# Editing a minibinder against an integral membrane protein

The starting design was a 73-residue minibinder that lay across both strands and helices of its target, an integral membrane protein from Pseudomonadota.

Target sequence: MFGMRKQPPIRTLVGEGTVIEGEIRFSEGLRIDGRVMGNVLALGDERNLLVIGEKASIAGRVKAGHVIVNGEVRGPLESDELLELQPKARIEGNVRYERLEMHQGAQVNGELRPLASEDKPALRLAANAVLSAVGHNTRAIPDRESQESP

Starting design: SRQTYNLILPYKLGGKDYRMDVEVKMTNKELNLYLRAFHALQKVIEKKGIDLTPEQMRQAHQEIYQELLKEEQ

Predicted starting complex, target first:
Amino acid sequence: MFGMRKQPPIRTLVGEGTVIEGEIRFSEGLRIDGRVMGNVLALGDERNLLVIGEKASIAGRVKAGHVIVNGEVRGPLESDELLELQPKARIEGNVRYERLEMHQGAQVNGELRPLASEDKPALRLAANAVLSAVGHNTRAIPDRESQESP
Amino acid sequence: SRQTYNLILPYKLGGKDYRMDVEVKMTNKELNLYLRAFHALQKVIEKKGIDLTPEQMRQAHQEIYQELLKEEQ
């Protein structure tokens, strides 16, 4: 199942019933149980955690390292470490992620795309699959990889 | 455990936009491999300027996914 990584402590809570209009910039851990009409952005390069509770609603851009969603996000979401979509997660918008943990019940109405990180094993397999699909009459072999396996 | 996911996966072939709209039943680990395979295929197609049909795209994606599954076993 979904495992917990070492996480910064939650030091900020936007409680149920709270409404924020504007941008939240945070460091370390932030839990949102209320409503945010604006962006939620992690600051700096330090590890961070954003938890979006089941009653929470965010209408705006979300960007953080470790994001746990069990509520609603309407807008683009980017998670550059780990994105966890819990059973009540509802996302309407495009999602970019480094690693994805998605639980049954979670809904994404939009694109799910990994961040552009290098994945040499998958890229090697993809190059081979493309060659197989198009045969020998293509420019699918721009380098020296076409003749021999390493 | 296996769960049902509804995925919309966009891609480009020959400068045109397409999407793969699928319902899959998989573990979370399998889903991650499925998406890794799709992303890697997109990068190769974009980087090398290769033109596939949508059918070839789906077949290639499945092949990559199956090979990743074997390596994880």
């Amino acid at each position: 199942m979904f495992g917990m990584r070492k996480q910064p402590p939650i030091r900020t809570l936007v409680g149920e019933g709270t409404v924020i209009e504007g941008e939240i910039r945070f460091s370390e851990g932030l839990r949102i149980d209320g409503r945010v009409m604006g962006n939620v952005l992690a600051l700096g390069d330090e590890r961070n955690l954003l938890v979006i509770g089941e009653k929470a609603s965010i209408a705006g851009r979300v960007k953080a390292g470790h994001v746990i969603v069990n509520g609603e996000v309407r807008g683009p979401l980017e998670s550059d470490e780990l994105l966890e979509l819990q059973p009540k997660a509802r996302i309407e918008g495009n999602v970019r992620y480094e690693r994805l943990e998605m639980h049954q019940g979670a809904q994404v109405n939009g694109e799910l795309r990994p961040l552009a990180s290098e994945d040499k094993p998958a890229l090697r397999l993809a190059a081979n699959a493309v060659l197989s699909a198009v045969g020998h009459n293509t420019r699918a072999i721009p380098d020296r990889e076409s003749q021999e396996s390493p | 455990s296996r769960q049902t996911y509804n995925l919309i996966l966009p891609y480009k072939l020959g400068g045109k936009d397409y999407r793969m709209d699928v319902e899959v039943k998989m573990t979370n680990k399998e889903l991650n491999l499925y998406l890794r395979a799709f992303h890697a295929l997109q990068k190769v197609i974009e980087k090398k300027g290769i033109d596939l049909t949508p059918e070839q795209m789906r077949q290639a994606h499945q092949e990559i996914y199956q090979e990743l599954l074997k390596e994880e076993q």

All structures and effects on binding were computational predictions, not measurements.

The binder's first strand ran beside target Met102, His103 and Gln104. From its first helix, Asn28 and Asn32 hydrogen-bonded to the target backbone, and Arg36 formed a salt bridge with target Asp119. Farther along, both binder helices rested against the target's helical stretch around Ala122 to Ala133.

Each trial was compared with the reference, the best design so far, initially the starting design. Edited residues always belong to the binder, and the residues they touch to the target.

## Trial 1: Gln3Arg and Leu31Trp

Gln3 lay against His103 and hydrogen-bonded to the Gln104 backbone, while Leu31 touched Met102. Engineered into the reference, the pair loosened predicted binding. The variant could not be placed reliably, so its contacts were unknown. Tryptophan may have been too bulky beside Met102.

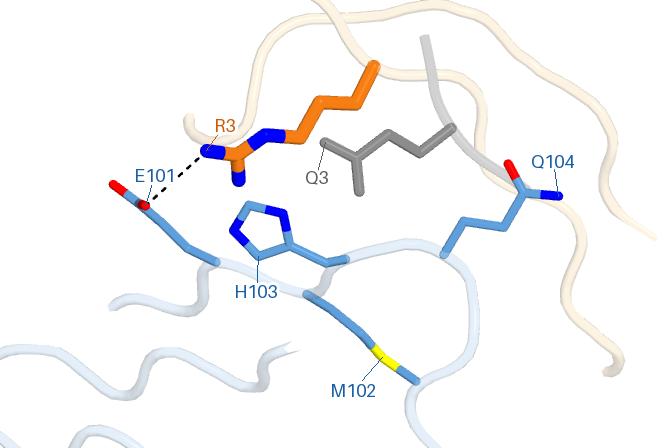
Gln3Arg near target Glu101 to Gln104, with the old side chain gray, the new one orange and target residues blue. Here and below, any dashes link polar atoms that lie close in one sampled model; the text counts only contacts that most of the models share.

## Trial 2: Leu31Tyr and Ala60Gly

Leu31, in the first helix, met Met102, and Ala60, in the second, met Ala129. The predicted outcome was a loss of affinity, with no dependable pose. The aromatic ring may have fitted poorly, or glycine may have destabilized its helix.

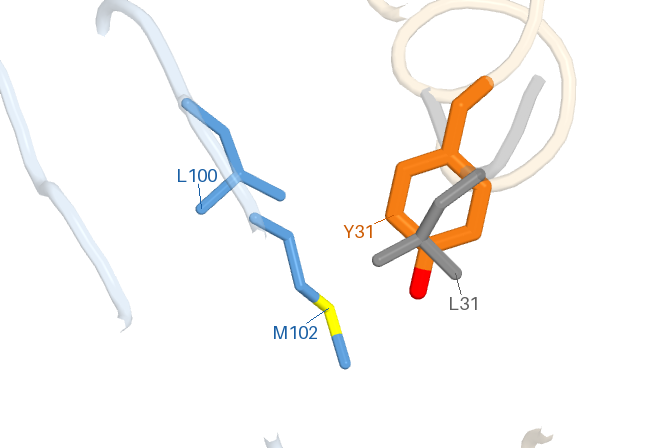
Leu31Tyr near target Leu100 and Met102.

## Trial 3: Ile8Leu and Leu35Ala

Ile8, on the strand, brushed Asn109 and Gly110, while Leu35, in the first helix, grazed Tyr97 and Leu100. The pair was flagged for a predicted drop in affinity. Its placement was uncertain, and such light original contacts did little to explain the loss.

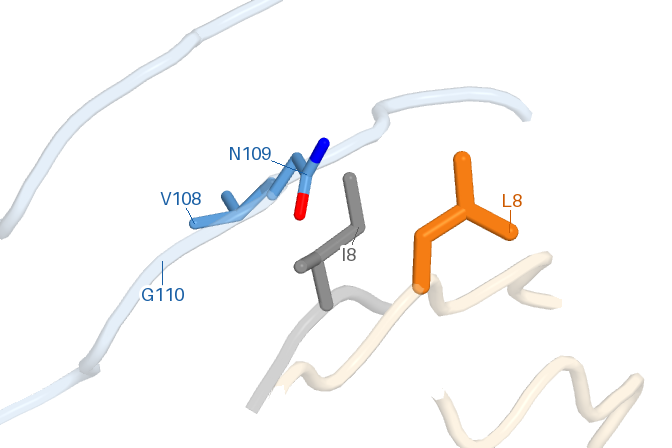
Ile8Leu near target Val108, Asn109 and Gly110.

## Trial 4: Leu35Lys and Arg36Met

Leu35 sat close to Tyr97 and Leu100, and Arg36 paired with Asp119. The substitutions reduced computed affinity and left the binding mode unresolved. Methionine cannot form a salt bridge, and lysine brought charge toward nonpolar neighbors, so either could have been costly.

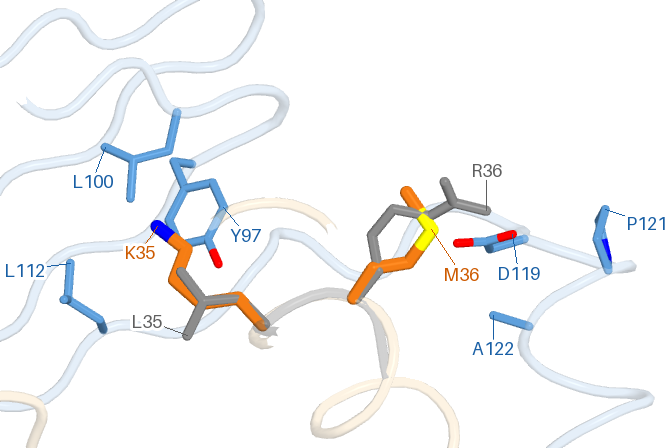
Arg36Met and Leu35Lys, overlaid on the earlier pose, near target Tyr97, Leu100, Leu112 and Asp119.

## Trial 5: Ala40Lys and Ile64Gln

Ala40 rested on Ala122 and Leu123, and Ile64 on Leu125, Ala126 and Ala129. With both edits, the prediction was that binding would be compromised. No trustworthy pose emerged. Polar side chains probably suited this hydrophobic helical face poorly.

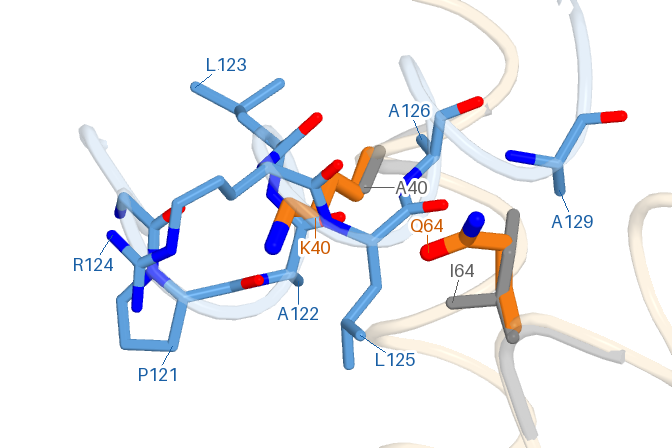
Ile64Gln and Ala40Lys, overlaid on the earlier pose, near target Ala122, Leu123, Leu125, Ala126 and Ala129.

## Trial 6: Gln3Ser and Ile50Val

Gln3 contacted His103 and Gln104, and the loop residue Ile50 touched Val130. Introduced together, the edits roughly preserved predicted binding, and the reference stayed. Ser3 made no lasting contact, while Val50 still reached Val130. The glutamine's contacts therefore seemed dispensable.

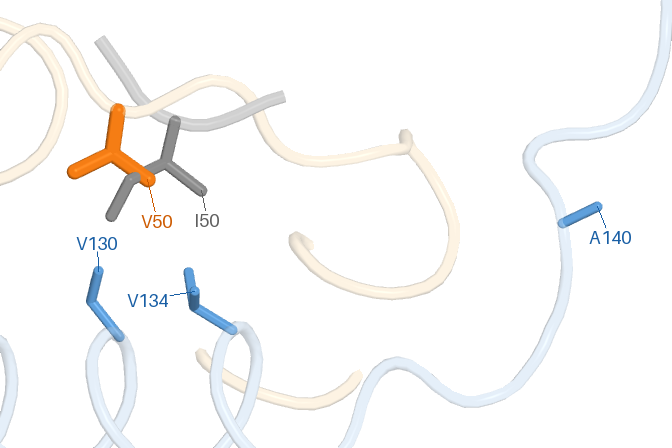
Ile50Val near target Val130 and Val134.

## Trial 7: Leu52Met and Ala60Val

Leu52, in the loop, skimmed Ala133 and Val134, and Ala60 touched Ala129. The predicted outcome was essentially unchanged affinity, so neither edit was kept. Both new side chains reached Val130, and Val60 retained Ala129, but binder Gln3 stopped packing against Gln104. Additional nonpolar contact did not guarantee a gain.

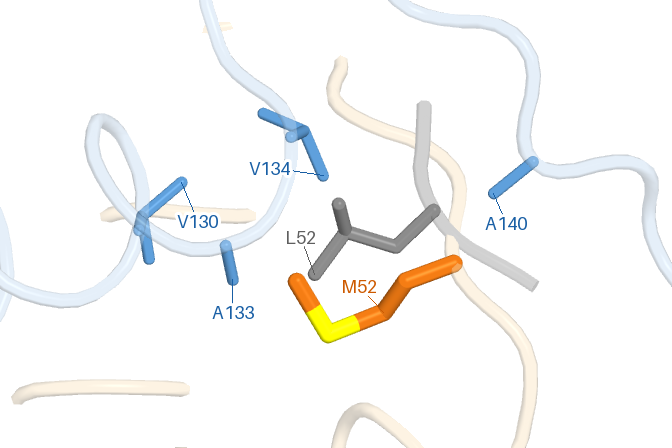
Leu52Met near target Val130, Ala133 and Val134.

## Trial 8: Asn6Leu, Leu7Phe and Asn28Trp

The strand residues Asn6 and Leu7 had no stable contacts, whereas Asn28 touched Glu101 and hydrogen-bonded to the Met102 backbone. The trio was flagged as lowering predicted affinity, and its position was uncertain. Tryptophan probably could not reproduce the small amide's bonding geometry, although the strand edits may also have mattered.

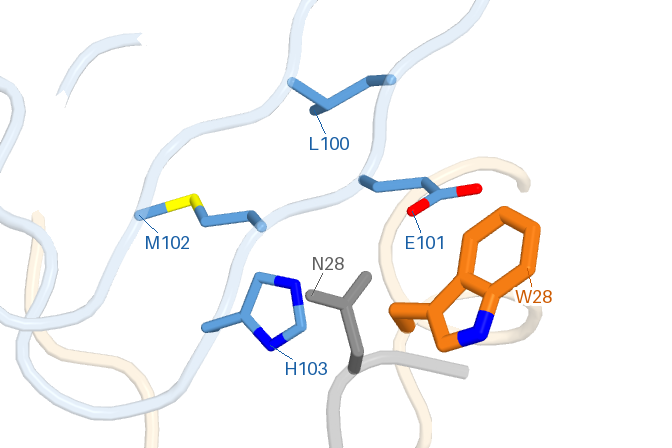
Asn28Trp near target Leu100 to His103.

## Trial 9: Leu7Glu, Leu31Phe and Ile45Val

Leu7 lacked a consistent partner, Leu31 met Met102, and Ile45, in the first helix, grazed Val130. The substitutions reduced modelled affinity, without a reliable pose. Every aromatic at position 31 had accompanied a loss, suggesting limited room, but none was tested alone.

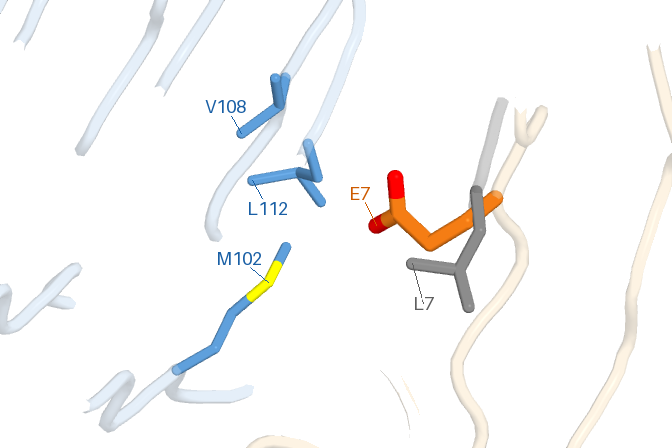
Leu7Glu, overlaid on the earlier pose, near target Met102, Val108 and Leu112.

## Trial 10: Ile8Arg, Asn28Arg and Lys48Phe

Ile8 brushed Asn109 and Gly110, Asn28 bonded to the Met102 backbone, and Lys48, late in the first helix, had no regular contact. With these edits, binding would be expected to suffer. The complex remained unresolved. Arginine can donate hydrogen bonds, but may have been too long to replace Asn28.

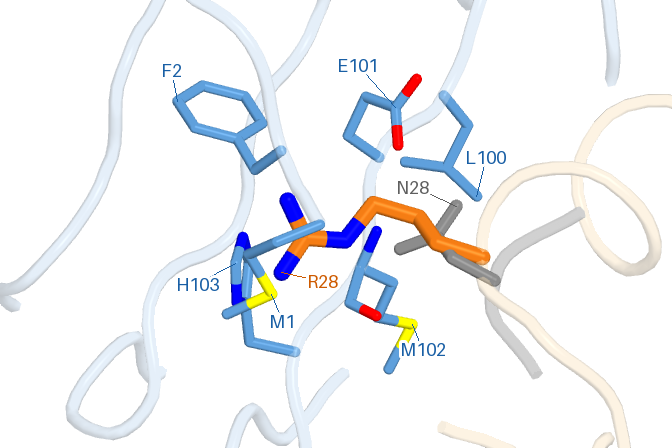
Asn28Arg, overlaid on the earlier pose, near target Leu100 to His103.

## Trial 11: Leu35Glu and Ile64Met

Leu35 lightly touched Tyr97 and Leu100, while Ile64 lay on Leu125, Ala126 and Ala129. Built into the reference, the pair weakened predicted binding and gave no dependable placement. Position 35 may have needed a sizable nonpolar residue, or position 64 a branched one.

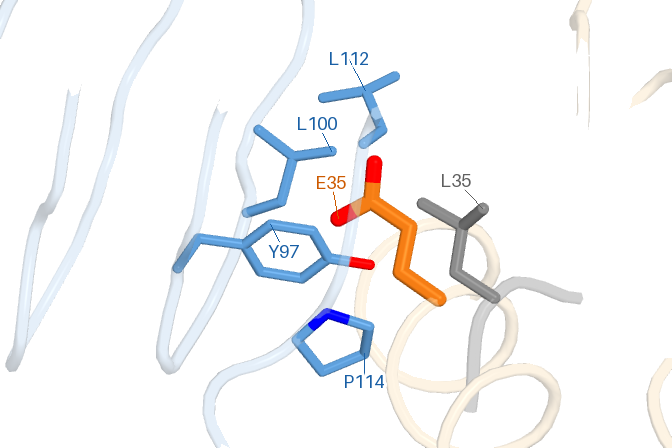
Leu35Glu, overlaid on the earlier pose, near target Tyr97, Leu100, Leu112 and Pro114.

## Trial 12: Asn28Ala and Asn32Trp

These asparagines, one helical turn apart, bonded to the backbones of Met102 and Leu100, respectively. The predicted outcome was a large loss of affinity, with no credible pose. An asparagine amide can both donate and accept hydrogen bonds, so the pair probably served to anchor the helix against exposed target backbone.

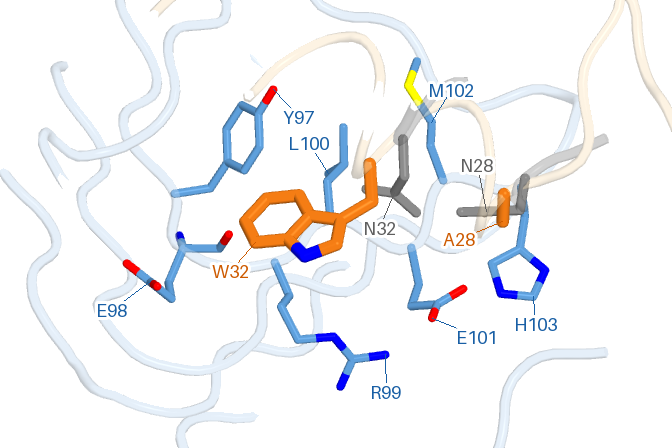
Asn32Trp and Asn28Ala, overlaid on the earlier pose, near target Tyr97 to His103.

## Trial 13: Asn28Met and Val44Gln

Asn28 bonded to the Met102 backbone, and Val44, in the first helix, nestled against Ala126, Ala127 and Val130. The pair was flagged for a steep fall in predicted affinity. It could not be positioned with confidence. Both edits plausibly mismatched their surroundings, one removing an amide from a hydrogen-bonding site and the other adding one to a hydrophobic patch.

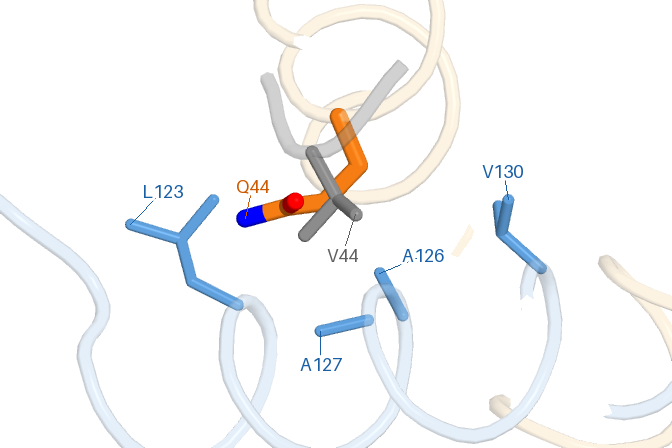
Val44Gln near target Leu123, Ala126, Ala127 and Val130.

## Trial 14: His39Tyr, Lys48Met and Asp51Glu

His39, in the first helix, touched Pro114, Lys48 had no steady partner, and the loop residue Asp51 grazed Val134. The substitutions greatly enhanced predicted affinity, and all three entered the new reference.

Tyr39 lay along Glu111, Leu112 and Arg113 and hydrogen-bonded to the Leu112 backbone. Met48 reached Val130 and Leu131, while Glu51 made no lasting contact. Elsewhere, binder Asn28 switched its backbone partner from Met102 to Leu100, and binder Thr4 gained a backbone hydrogen bond to Gln104. Tyrosine's longer reach and methionine's nonpolar chain were plausible contributors, though neither was isolated.

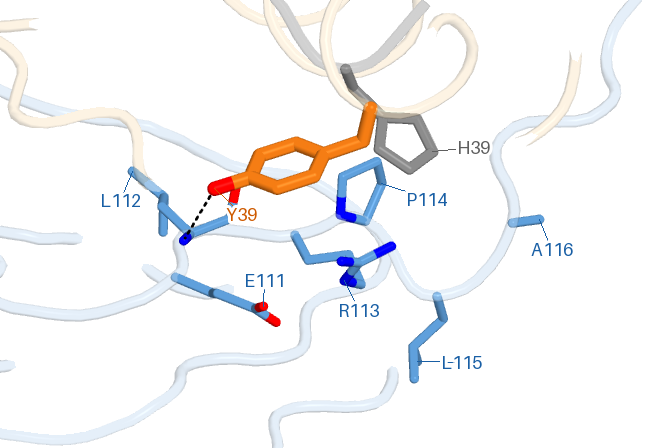
His39Tyr near target Glu111 to Ala116.

## Trial 15: Arg36Met and Ala60Lys

Arg36 now bonded to the Glu98 backbone and touched Pro114 as well as pairing with Asp119. Ala60 still met Ala129. With both edits, binding would be expected to deteriorate sharply, and no reliable pose was found. As in trial 4, losing arginine's polar interactions was a likely cost, though lysine may also have suited the nonpolar surface at Ala129 poorly.

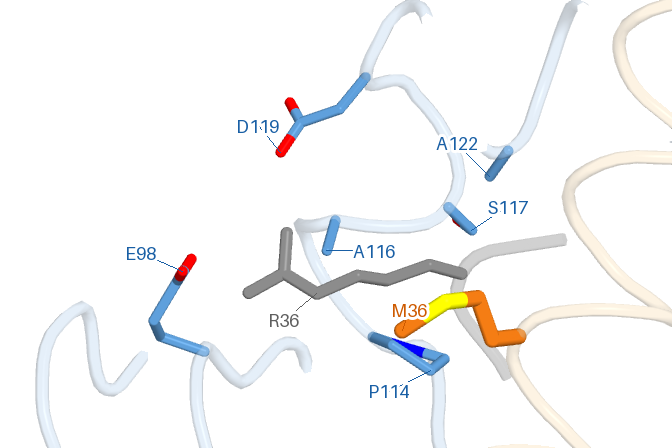
Arg36Met near target Glu98, Pro114 and Asp119.

## Trial 16: Ile45Leu and Ile64Val

Ile45 only brushed Val130, and Ile64 now rested on Ala129. Engineered into the reference, the pair tightened predicted binding, and both edits were carried forward.

Leu45 settled against Val130, and Val64 against Leu125 and Ala126. Binder Ala40 and Leu68 regained Ala122, and binder Lys43 regained Leu123, while binder Leu33 lost its contacts with that helix. These small changes in shape may have let the helices seat better.

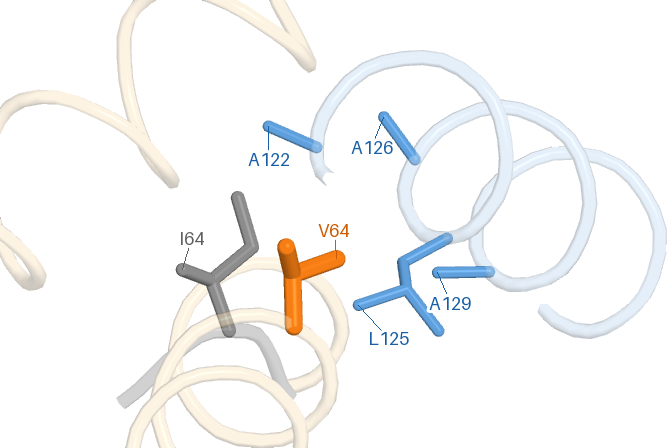
Ile64Val near target Ala122, Leu125, Ala126 and Ala129.

## Trial 17: Ile8Leu and Leu35Ala

The edits from trial 3 met a different interface, in which Ile8 lay against Asn109 and Leu35 against Tyr97 and Leu112. The predicted outcome was a large loss of affinity, and the reference stayed.

Leu8 kept Asn109, but Ala35 scarcely reached its partners. Binder Asn32 traded its bond to the Leu100 backbone for one to Tyr97, binder Tyr39 stopped packing on Leu112, and binder Met48 lost Val130. Shortening residue 35 probably left a gap that disturbed its neighbors, although Ile8Leu could not be excluded.

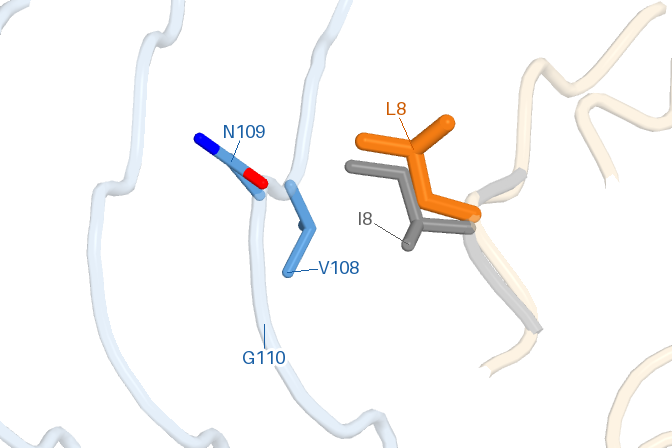
Ile8Leu near target Val108, Asn109 and Gly110.

## Trial 18: Gln3Met and Thr53Ser

Gln3 hydrogen-bonded to the Gln104 backbone, and the loop residue Thr53 had no persistent contact. The pair was flagged for a predicted gain in affinity and became the reference. Met3 lay against His103 and Gln104, while Ser53 also lacked a steady partner. Packing may have served position 3 better than the hydrogen bond, consistent with the tolerance of serine there, but an indirect effect of Ser53 remained possible.

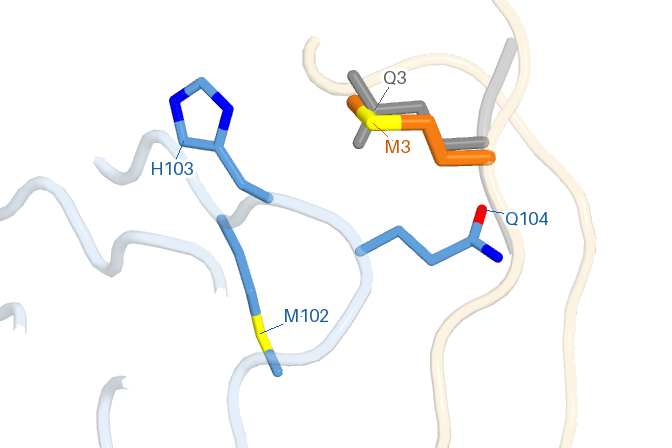
Gln3Met near target Met102, His103 and Gln104.

## The final design

The best design came from trial 18 and carried Gln3Met, His39Tyr, Ile45Leu, Lys48Met, Asp51Glu, Thr53Ser and Ile64Val. Its interface was confidently modelled, and its predicted binding far exceeded that of the starting design.

Final sequence: SRMTYNLILPYKLGGKDYRMDVEVKMTNKELNLYLRAFYALQKVLEKMGIELSPEQMRQAHQEVYQELLKEEQ

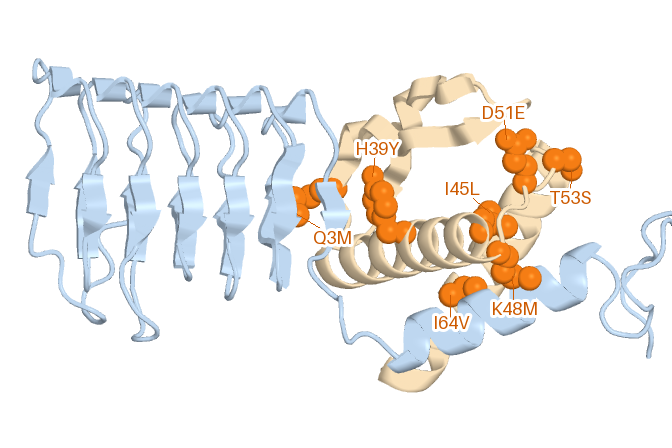
The final complex, with the target pale blue, the binder pale orange and side chains that differ from the start as orange spheres.

## What this target wants from a binder

Along the target's strands, the predictions favored precise polar anchors with packing around them. In the final design, binder Asn28 and Asn32 bonded to the backbone at target Leu100 and Met102, and binder Arg36 paired with target Asp119. Binder Tyr39 covered target Leu112 to Pro114, while binder Met3 and Tyr5 lay along target Met102 to Gln104.

On the target's helical face, the predictions favored small to medium nonpolar side chains. Binder Ala40, Val44, Leu45, Val64 and Leu68 covered the patch from target Ala122 to Val130.

The predictions disfavored variants that replaced binder Asn28, Asn32 or Arg36, put an aromatic at position 31, shortened or charged Leu35, or brought polar side chains to positions 40, 44, 60 or 64. Because every trial combined edits, each of these single-position preferences remained an inference.